# Side-chain substitutions in a minibinder against FapR

This site on FapR, a transcription factor from Bacillota, posed a mixed chemical problem. Hydrophobic helix surfaces lay beside a strand with exposed backbone groups, and arginines and lysines surrounded both. A binder had to cover nonpolar surface while accommodating the polar groups around it.

Target sequence: MVRQLSKAQRQARLVELLQENPFTTDEELAKYFNVSIQTIRLDRMEMAIPELRQRLKQVAEQTFAKVRSISGGELVGELLELELGQHATSVMEVTSDMVAEKSKVCRGDYIFSQANTLAVALIDADVVLTGSARIRYRRPVYLNEKIVARAVLARKKTNKYLVKVVSKVGAEEVFVAKFVVVAR

Starting binder, 63 residues: RTLEVPYYWSEGFNAYLAFALDEETGDFFFFKAPDKDVEELEEFAEMLFEELPDLEIVMVPFN

Predicted structure:
């Protein structure tokens, strides 16, 4: 009996997929590999990969560690346009140091950091901190692709600002985010 | 519908951290509130969702 992927091949690809997007659910993985959810759970256990809730916690802590190290003026990417307090645009070319070596997929933390630092830079204040984020990765981004992020101030309430960011490669949305940032 | 968002106090960040995955949309949510004030988490949530009535956020302790 011949299977599409061996157990070893499936597990290796599963690790790569979760390195590229740690938010991928067991249901999504099962659909991708055409196996049962129980098979995915057994694969994760064998590979010592935590369940989704723990992966989300780990990513949240890593994300906010990076946000804490990113203050006003530390832009990821190059600023193309800035109307302070209104909108801004930046570009980031994906280089080899930003990708997983085998898959050539850009790490999600670079994509997040481009968008978040643009949102912070948009705000007319000396100190701006990110308090929350709502994000979605639309597809993997690959080596040599150019990501154009556009941030728009959507709402202000006291010293808190809602900033919407859409990141594109060409005409294709690759990442979308809403940030609540706090001026202090 | 209701999205439960687990939160906990992080000594390393000196802040409440909260996170969730909305499985219907594929959206991920992250919150950080440095003062020991759960109301700040709720304010961030209200602003982030723009007071849309189709999704209710409920902050729950991380187990």
């Amino acid at each position: 009996m011949v299977r599409q992927l061996s157990k070893a091949q499936r597990q290796a690809r599963l690790v790569e997929l979760l390195q590229e997007n740690p938010f991928t659910t067991d249901e999504e993985l099962a659909k991708y590999f055409n196996v049962s959810i129980q098979t995915i759970r057994l694969d994760r256990m064998e590979m010592a990969i935590p369940e989704l809730r723990q992966r989300l916690k780990q990513v949240a802590e890593q994300t906010f560690a990076k946000v804490r190290s990113i203050s006003g003026g530390e832009l990821v990417g190059e600023l193309l346009e800035l109307e302070l307090g209104q909108h801004a645009t930046s570009v980031m070319e994906v280089t080899s140091d930003m990708v997983a070596e085998k898959s050539k997929v850009c790490r999600g933390d670079y994509i997040f950091s481009q968008a978040n630092t643009l949102a912070v830079a948009l705000i007319d204040a000396d100190v701006v901190l990110t308090g929350s984020a709502r994000i979605r990765y639309r597809r993997p981004v690959y080596l040599n692709e150019k990501i154009v992020a556009r941030a728009v101030l959507a709402r202000k309430k006291t010293n808190k600002y809602l900033v919407k960011v859409v990141s594109k490669v060409g005409a294709e949305e690759v990442f979308v985010a809403k940030f609540v940032v706090v001026a202090r | 519908r209701t999205l439960e968002v687990p939160y906990y106090w992080s000594e390393g960040f000196n802040a409440y951290l909260a996170f969730a995955l909305d499985e219907e949309t594929g959206d991920f949510f992250f919150f950080k509130a440095p003062d020991k004030d759960v109301e700040e988490l709720e304010e961030f949530a209200e602003m982030l969702f723009e007071e849309l009535p189709d999704l209710e956020i409920v902050m729950v302790p991380f187990n």

All structures and binding changes described here came from a computational model, and none was measured. Each variant was built on the best design so far, called the template, and compared with it. Substitutions were carried forward only where stated.

## K to M at position 32

With K to M at position 32, the variant ranked about level with the template. On the binder's third strand, K32 had rested against target F64, close to the like charge of R68. Methionine removed that repulsion and kept the backbone hydrogen bond to target G131, but lost the F64 contact, so the effects may have cancelled.

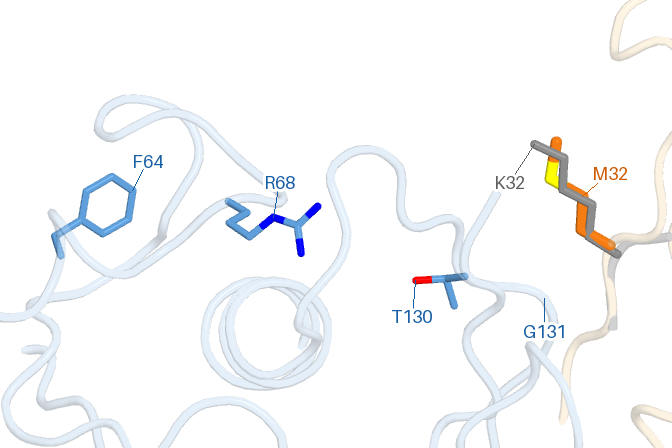
K to M at binder position 32, with the old side chain gray, the new one orange, and target F64, R68 and G131 blue. The close-ups each come from a single predicted structure, whose polar contacts are dashed; only those that persist from model to model count as bonds in the text.

## T to K at position 25, D to L at position 27

Combining T to K at position 25 with D to L at position 27 ranked far lower. Binder D27 had formed salt bridges with target R134 and R136, and T25 a backbone hydrogen bond to R136. The variant could not be placed reliably. Removing an acid and adding a base beside these arginines probably spoiled the charge match.

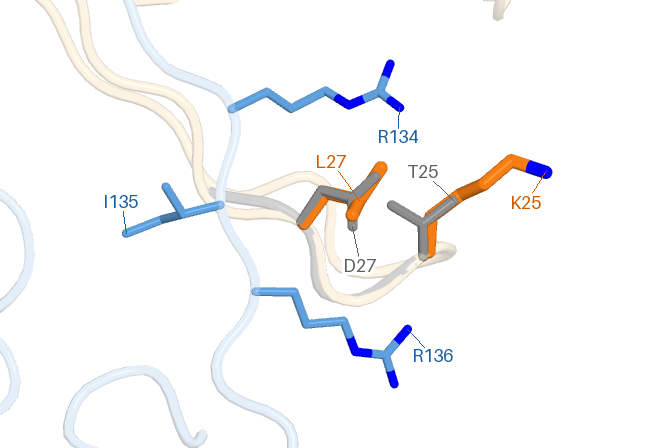
T to K at position 25 and D to L at position 27, beside target R134 and R136.

## E to M at position 40, E to Y at position 51

E to M at position 40 and E to Y at position 51 left the ranking essentially unchanged. Binder helix position 40 only grazed the target with either side chain. In the loop, Y51 reached target L162 where glutamate had lacked a steady partner, while binder M47 lost target K157.

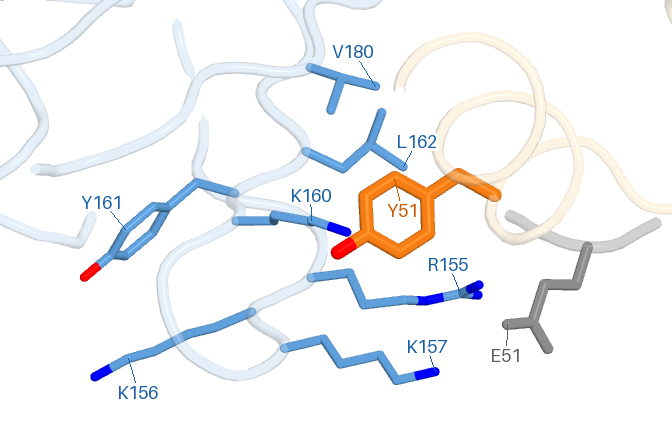
E to Y at position 51 near target R155 and L162, with the old binder overlaid on the new pose.

## F to S at position 13, F to D at position 29

The variant with F to S at position 13 and F to D at position 29 came out far behind in the prediction. Binder loop residue F13 had covered target E61, F64, A65 and R68, while F29 on the third strand lay against target R134. No dependable pose emerged, and the loss of either aromatic ring could have been responsible.

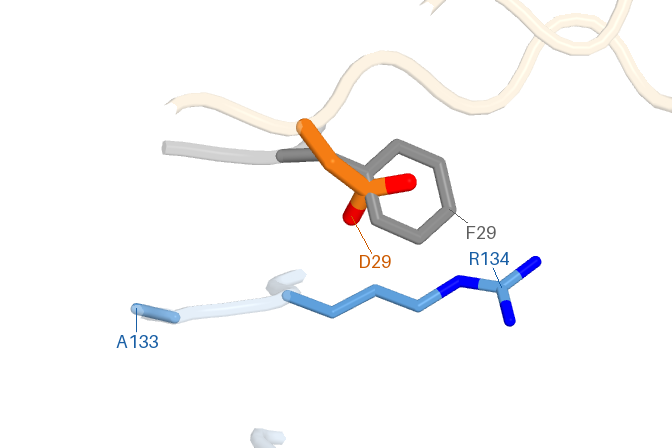
F to D at position 29, with target A133 and R134.

## F to Q at position 13, M to L at position 47

F to Q at position 13, together with M to L at position 47, ranked lower. The binder again lost its F13 ring, this time along with a flexible helix methionine that had stretched across target residues including K160, L162 and V180. Poorer packing was a plausible cause, but the new pose was too uncertain to show it.

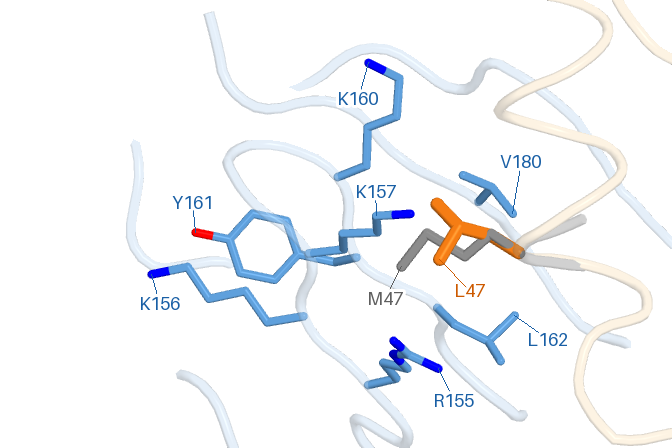
M to L at position 47, with target K160, L162 and V180.

## L to Q at position 48

L to Q at position 48 ranked higher and became the template. From the binder's helix, leucine had made only packing contacts with target A133, R134, K178 and V180. Glutamine still touched V180 and added hydrogen bonds to target S132 and the K178 backbone, plus a backbone hydrogen bond with R134. Its amide apparently satisfied polar groups on the target's strands that leucine could only cover.

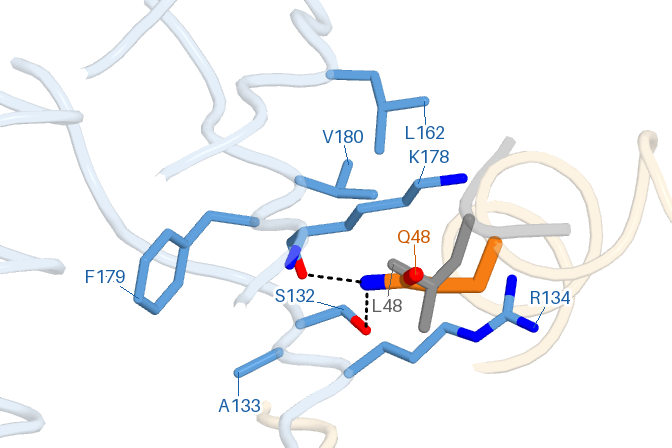
L to Q at position 48, among target S132, R134, K178 and V180.

## F to A at position 31

F to A at position 31 came out far ahead in the prediction and was carried forward. Both side chains touched target S132, so the contact changes lay elsewhere. Binder F28 gained target V59 and A60, and binder F30 gained target F112, although the binder's F29, M47 and E50 gave up some contact. The small methyl group may have let the third strand settle closer to the target's helices.

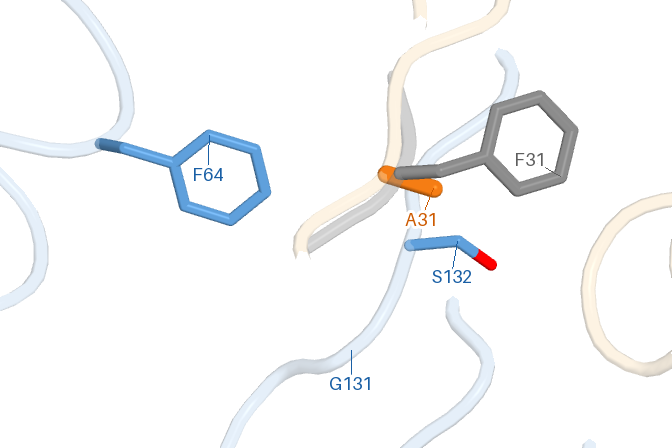
F to A at position 31, with target F64, G131 and S132.

## K to M at position 32, alongside A31 and Q48

On the updated template, K to M at position 32 ranked far lower. The local changes were as before, but now binder Y8 lost its contact with target K57 and its hydrogen bond to E61, and binder F13 also parted from E61. A substitution tolerated earlier seemed here to disturb how the binder sat against the target helix.

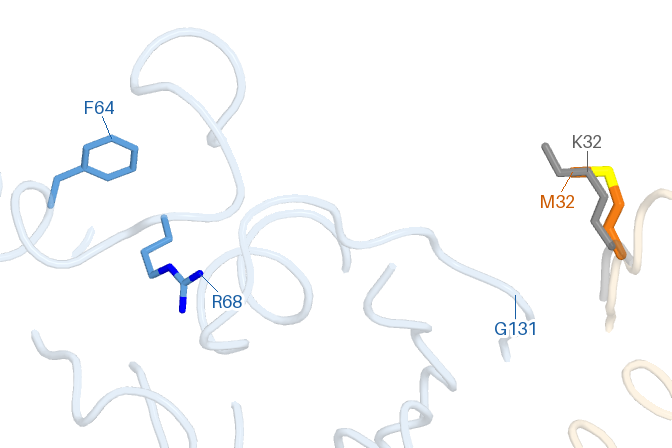
K to M at position 32, near target F64, R68 and G131.

## P to Y at position 6, F to D at position 62

Pairing P to Y at position 6 with F to D at position 62 ranked higher, and both entered the template. On the binder's first strand, Y6 lay against target R53, which proline had only brushed. In the terminal loop, D62 replaced aromatic packing against target R53 and K57 with salt bridges. Both changes looked suited to this basic patch, and neither was tested alone.

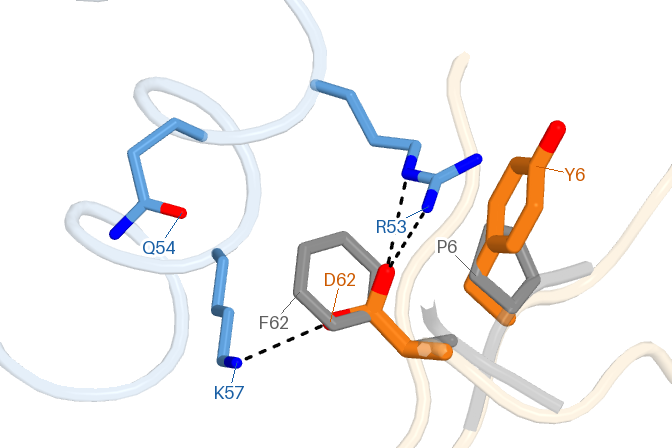
P to Y at position 6 and F to D at position 62, beside target R53 and K57.

## G to Q at position 12, P to Q at position 34

The ranking hardly moved with G to Q at position 12 and P to Q at position 34. Binder Q34 gained packing and a hydrogen bond with target R184. However, the backbone hydrogen bond from binder G12 to target R68 gave way to glancing contacts, perhaps offsetting that gain.

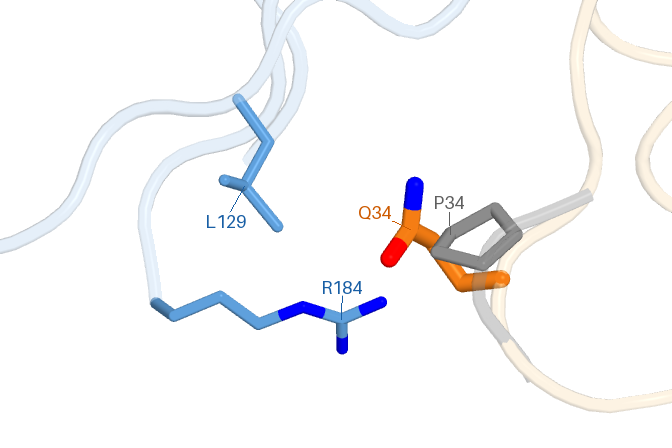
P to Q at position 34, with target L129 and R184.

## E to Y at position 50

E to Y at position 50 finished about even with the template. This binder loop residue stayed against target R155, trading its salt bridge there for packing against L162. The two interactions seemed to be of similar value.

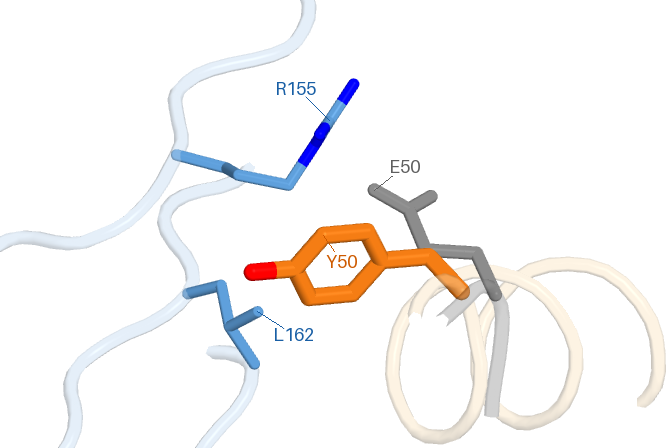
E to Y at position 50, with target R155 and L162.

## T to E at position 25

T to E at position 25 made no appreciable difference to the rank. Binder E25 kept the backbone hydrogen bond to target R136 and added a salt bridge to it. An ion pair on a loop may barely repay the cost of displacing water.

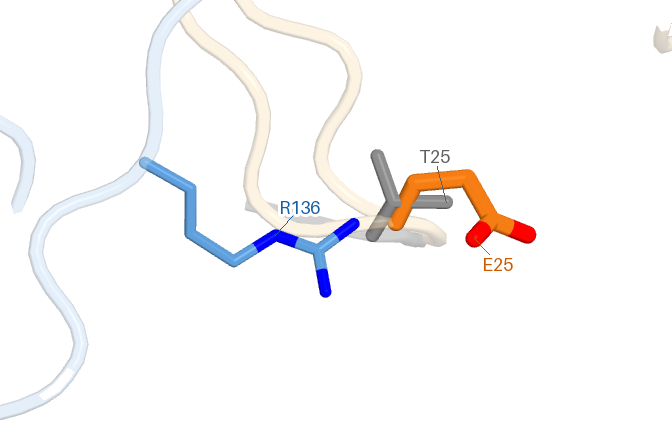
T to E at position 25, beside target R136.

## F to E at position 30

A variant carrying F to E at position 30 held roughly the template's rank. Binder E30 lost target F112 and I135, but kept A60, T63, F64 and the backbone pairing with A133. A new hydrogen bond to target T63 may have helped compensate for the missing ring.

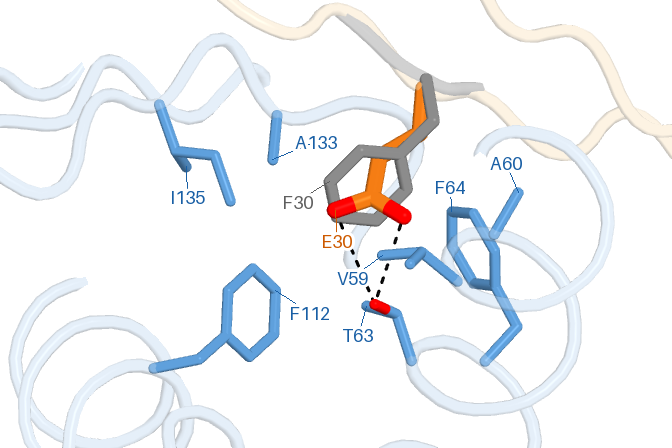
F to E at position 30, among target T63, F64, F112 and I135.

## F to H at position 13, F to L at position 30

F to H at position 13 plus F to L at position 30 came out neither ahead nor behind. Binder H13 kept a ring against target F64 and A65 and hydrogen-bonded to E61. Binder L30 preserved the strand pairing but no longer reached target F112 or I135. Both appeared to retain enough of phenylalanine's role.

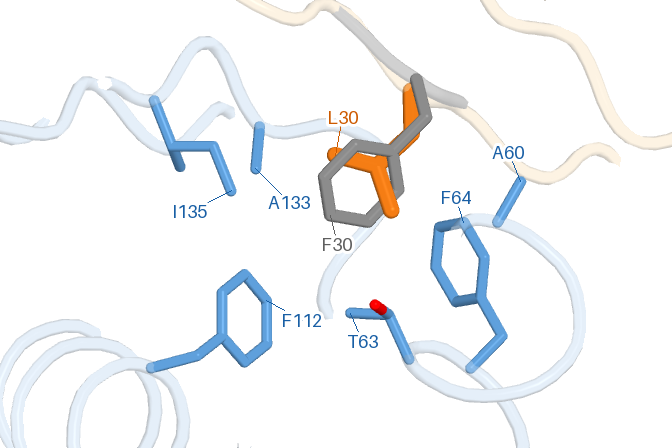
F to L at position 30, with target A60, T63, F64 and A133.

## L to N at position 17, A to W at position 31

L to N at position 17 with A to W at position 31 fell far behind in the prediction. On the binder's second strand, N17 gained a hydrogen bond to target E61 and packing against F64. Binder W31 still touched target S132, but F29, E43 and Q48 lost packing against target S132, K160 and R134, respectively. Crowding by tryptophan would fit alanine's earlier advantage over phenylalanine, though N17 could have contributed.

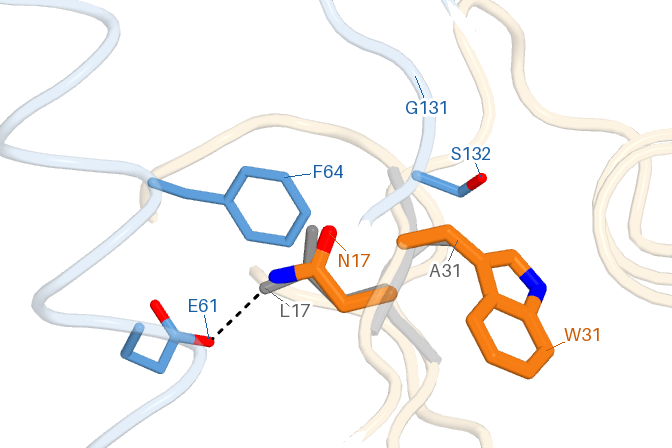
L to N at position 17 and A to W at position 31, with target E61, F64 and S132.

## F to L at position 29, Q to L at position 48

Introducing F to L at position 29 and Q to L at position 48 lowered the rank. Binder L29 lost target S132 and only skimmed the strand. Binder L48 packed broadly but lacked the hydrogen bonds to target S132 and the K178 backbone. This agreed with the earlier preference for glutamine, although position 29 may have shared the cost.

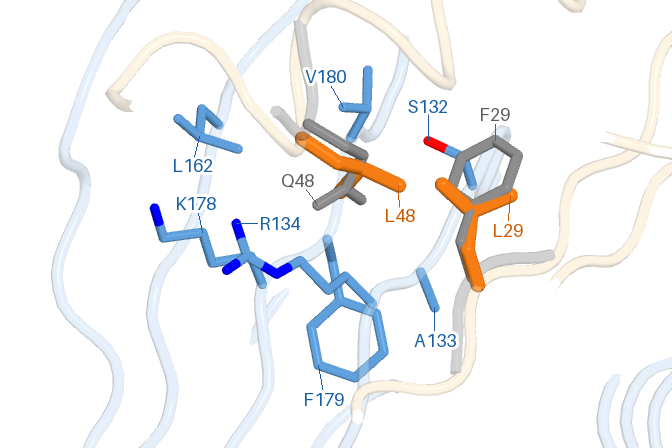
F to L at position 29 and Q to L at position 48, with target S132, R134 and K178.

## F to Y at position 30

F to Y at position 30 ranked lower. Binder Y30 kept the old contacts except target I135. Glutamate and leucine had also lost I135 without an evident penalty, so the contacts did not explain the result. The longer, rigid side chain may have been harder to accommodate.

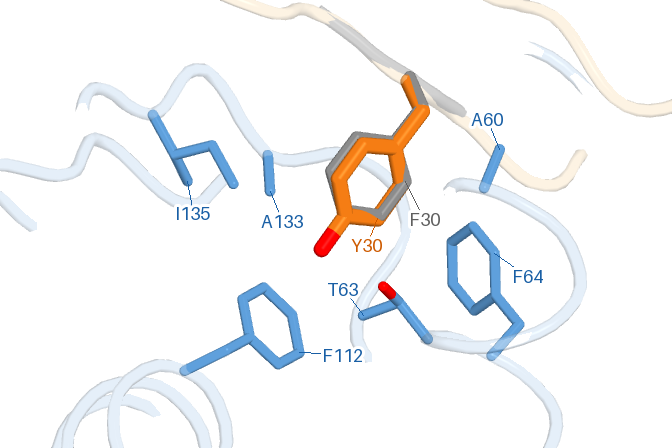
F to Y at position 30, among target F64, F112 and I135.

## E to D at position 51

With E to D at position 51, the prediction stayed much the same. Both acids on this binder loop formed salt bridges with target R134 and K178, so the shorter reach appeared sufficient.

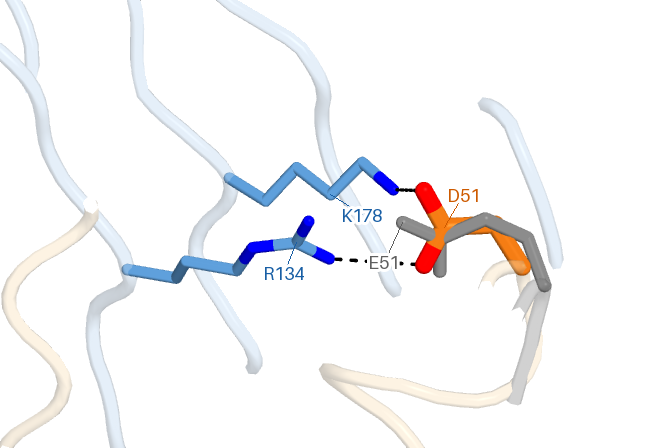
E to D at position 51, with target R134 and K178.

## The design with Y6, A31, Q48 and D62

The best design overall ranked far higher than the start and had a confidently predicted interface. It carried P to Y at position 6, F to A at position 31, L to Q at position 48 and F to D at position 62.

Final sequence: RTLEVYYYWSEGFNAYLAFALDEETGDFFFAKAPDKDVEELEEFAEMQFEELPDLEIVMVPDN

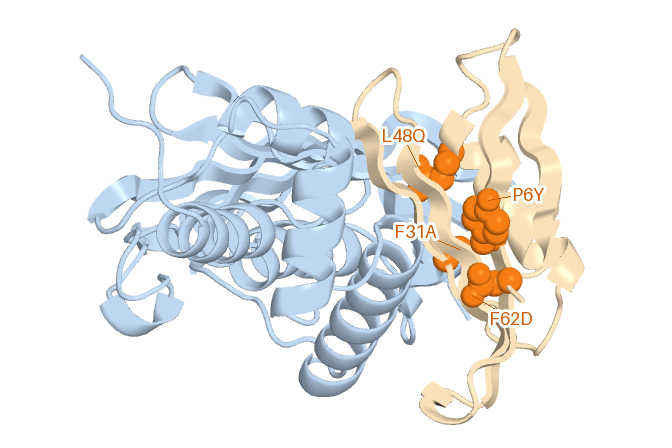
The whole final complex, with the target pale blue, the binder pale orange and the side chains that differ from the start as orange spheres.

## What the predictions favored against FapR

The modelled interface rested on backbone pairing of binder positions 28, 30 and 32 with target I135, A133 and G131. The binder's Y8, F13, F19 and F28 covered the target's helical surface, while its F44 and M47 covered the strands.

The clearest preferences were a small side chain at binder position 31 and a hydrogen-bonding amide at 48. Evidence from paired substitutions also favored acids at 27 and 62 facing basic target residues, tyrosine at 6 and a ring at 13. Position 30 accepted phenylalanine, glutamate or leucine, and new contacts from loop positions 25, 34, 50 and 51 brought no clear gain.

The predictions argued against bulk at 31, tyrosine at 30, a more positive charge around 25 and 27, and methionine in place of K32 once A31 and Q48 were present.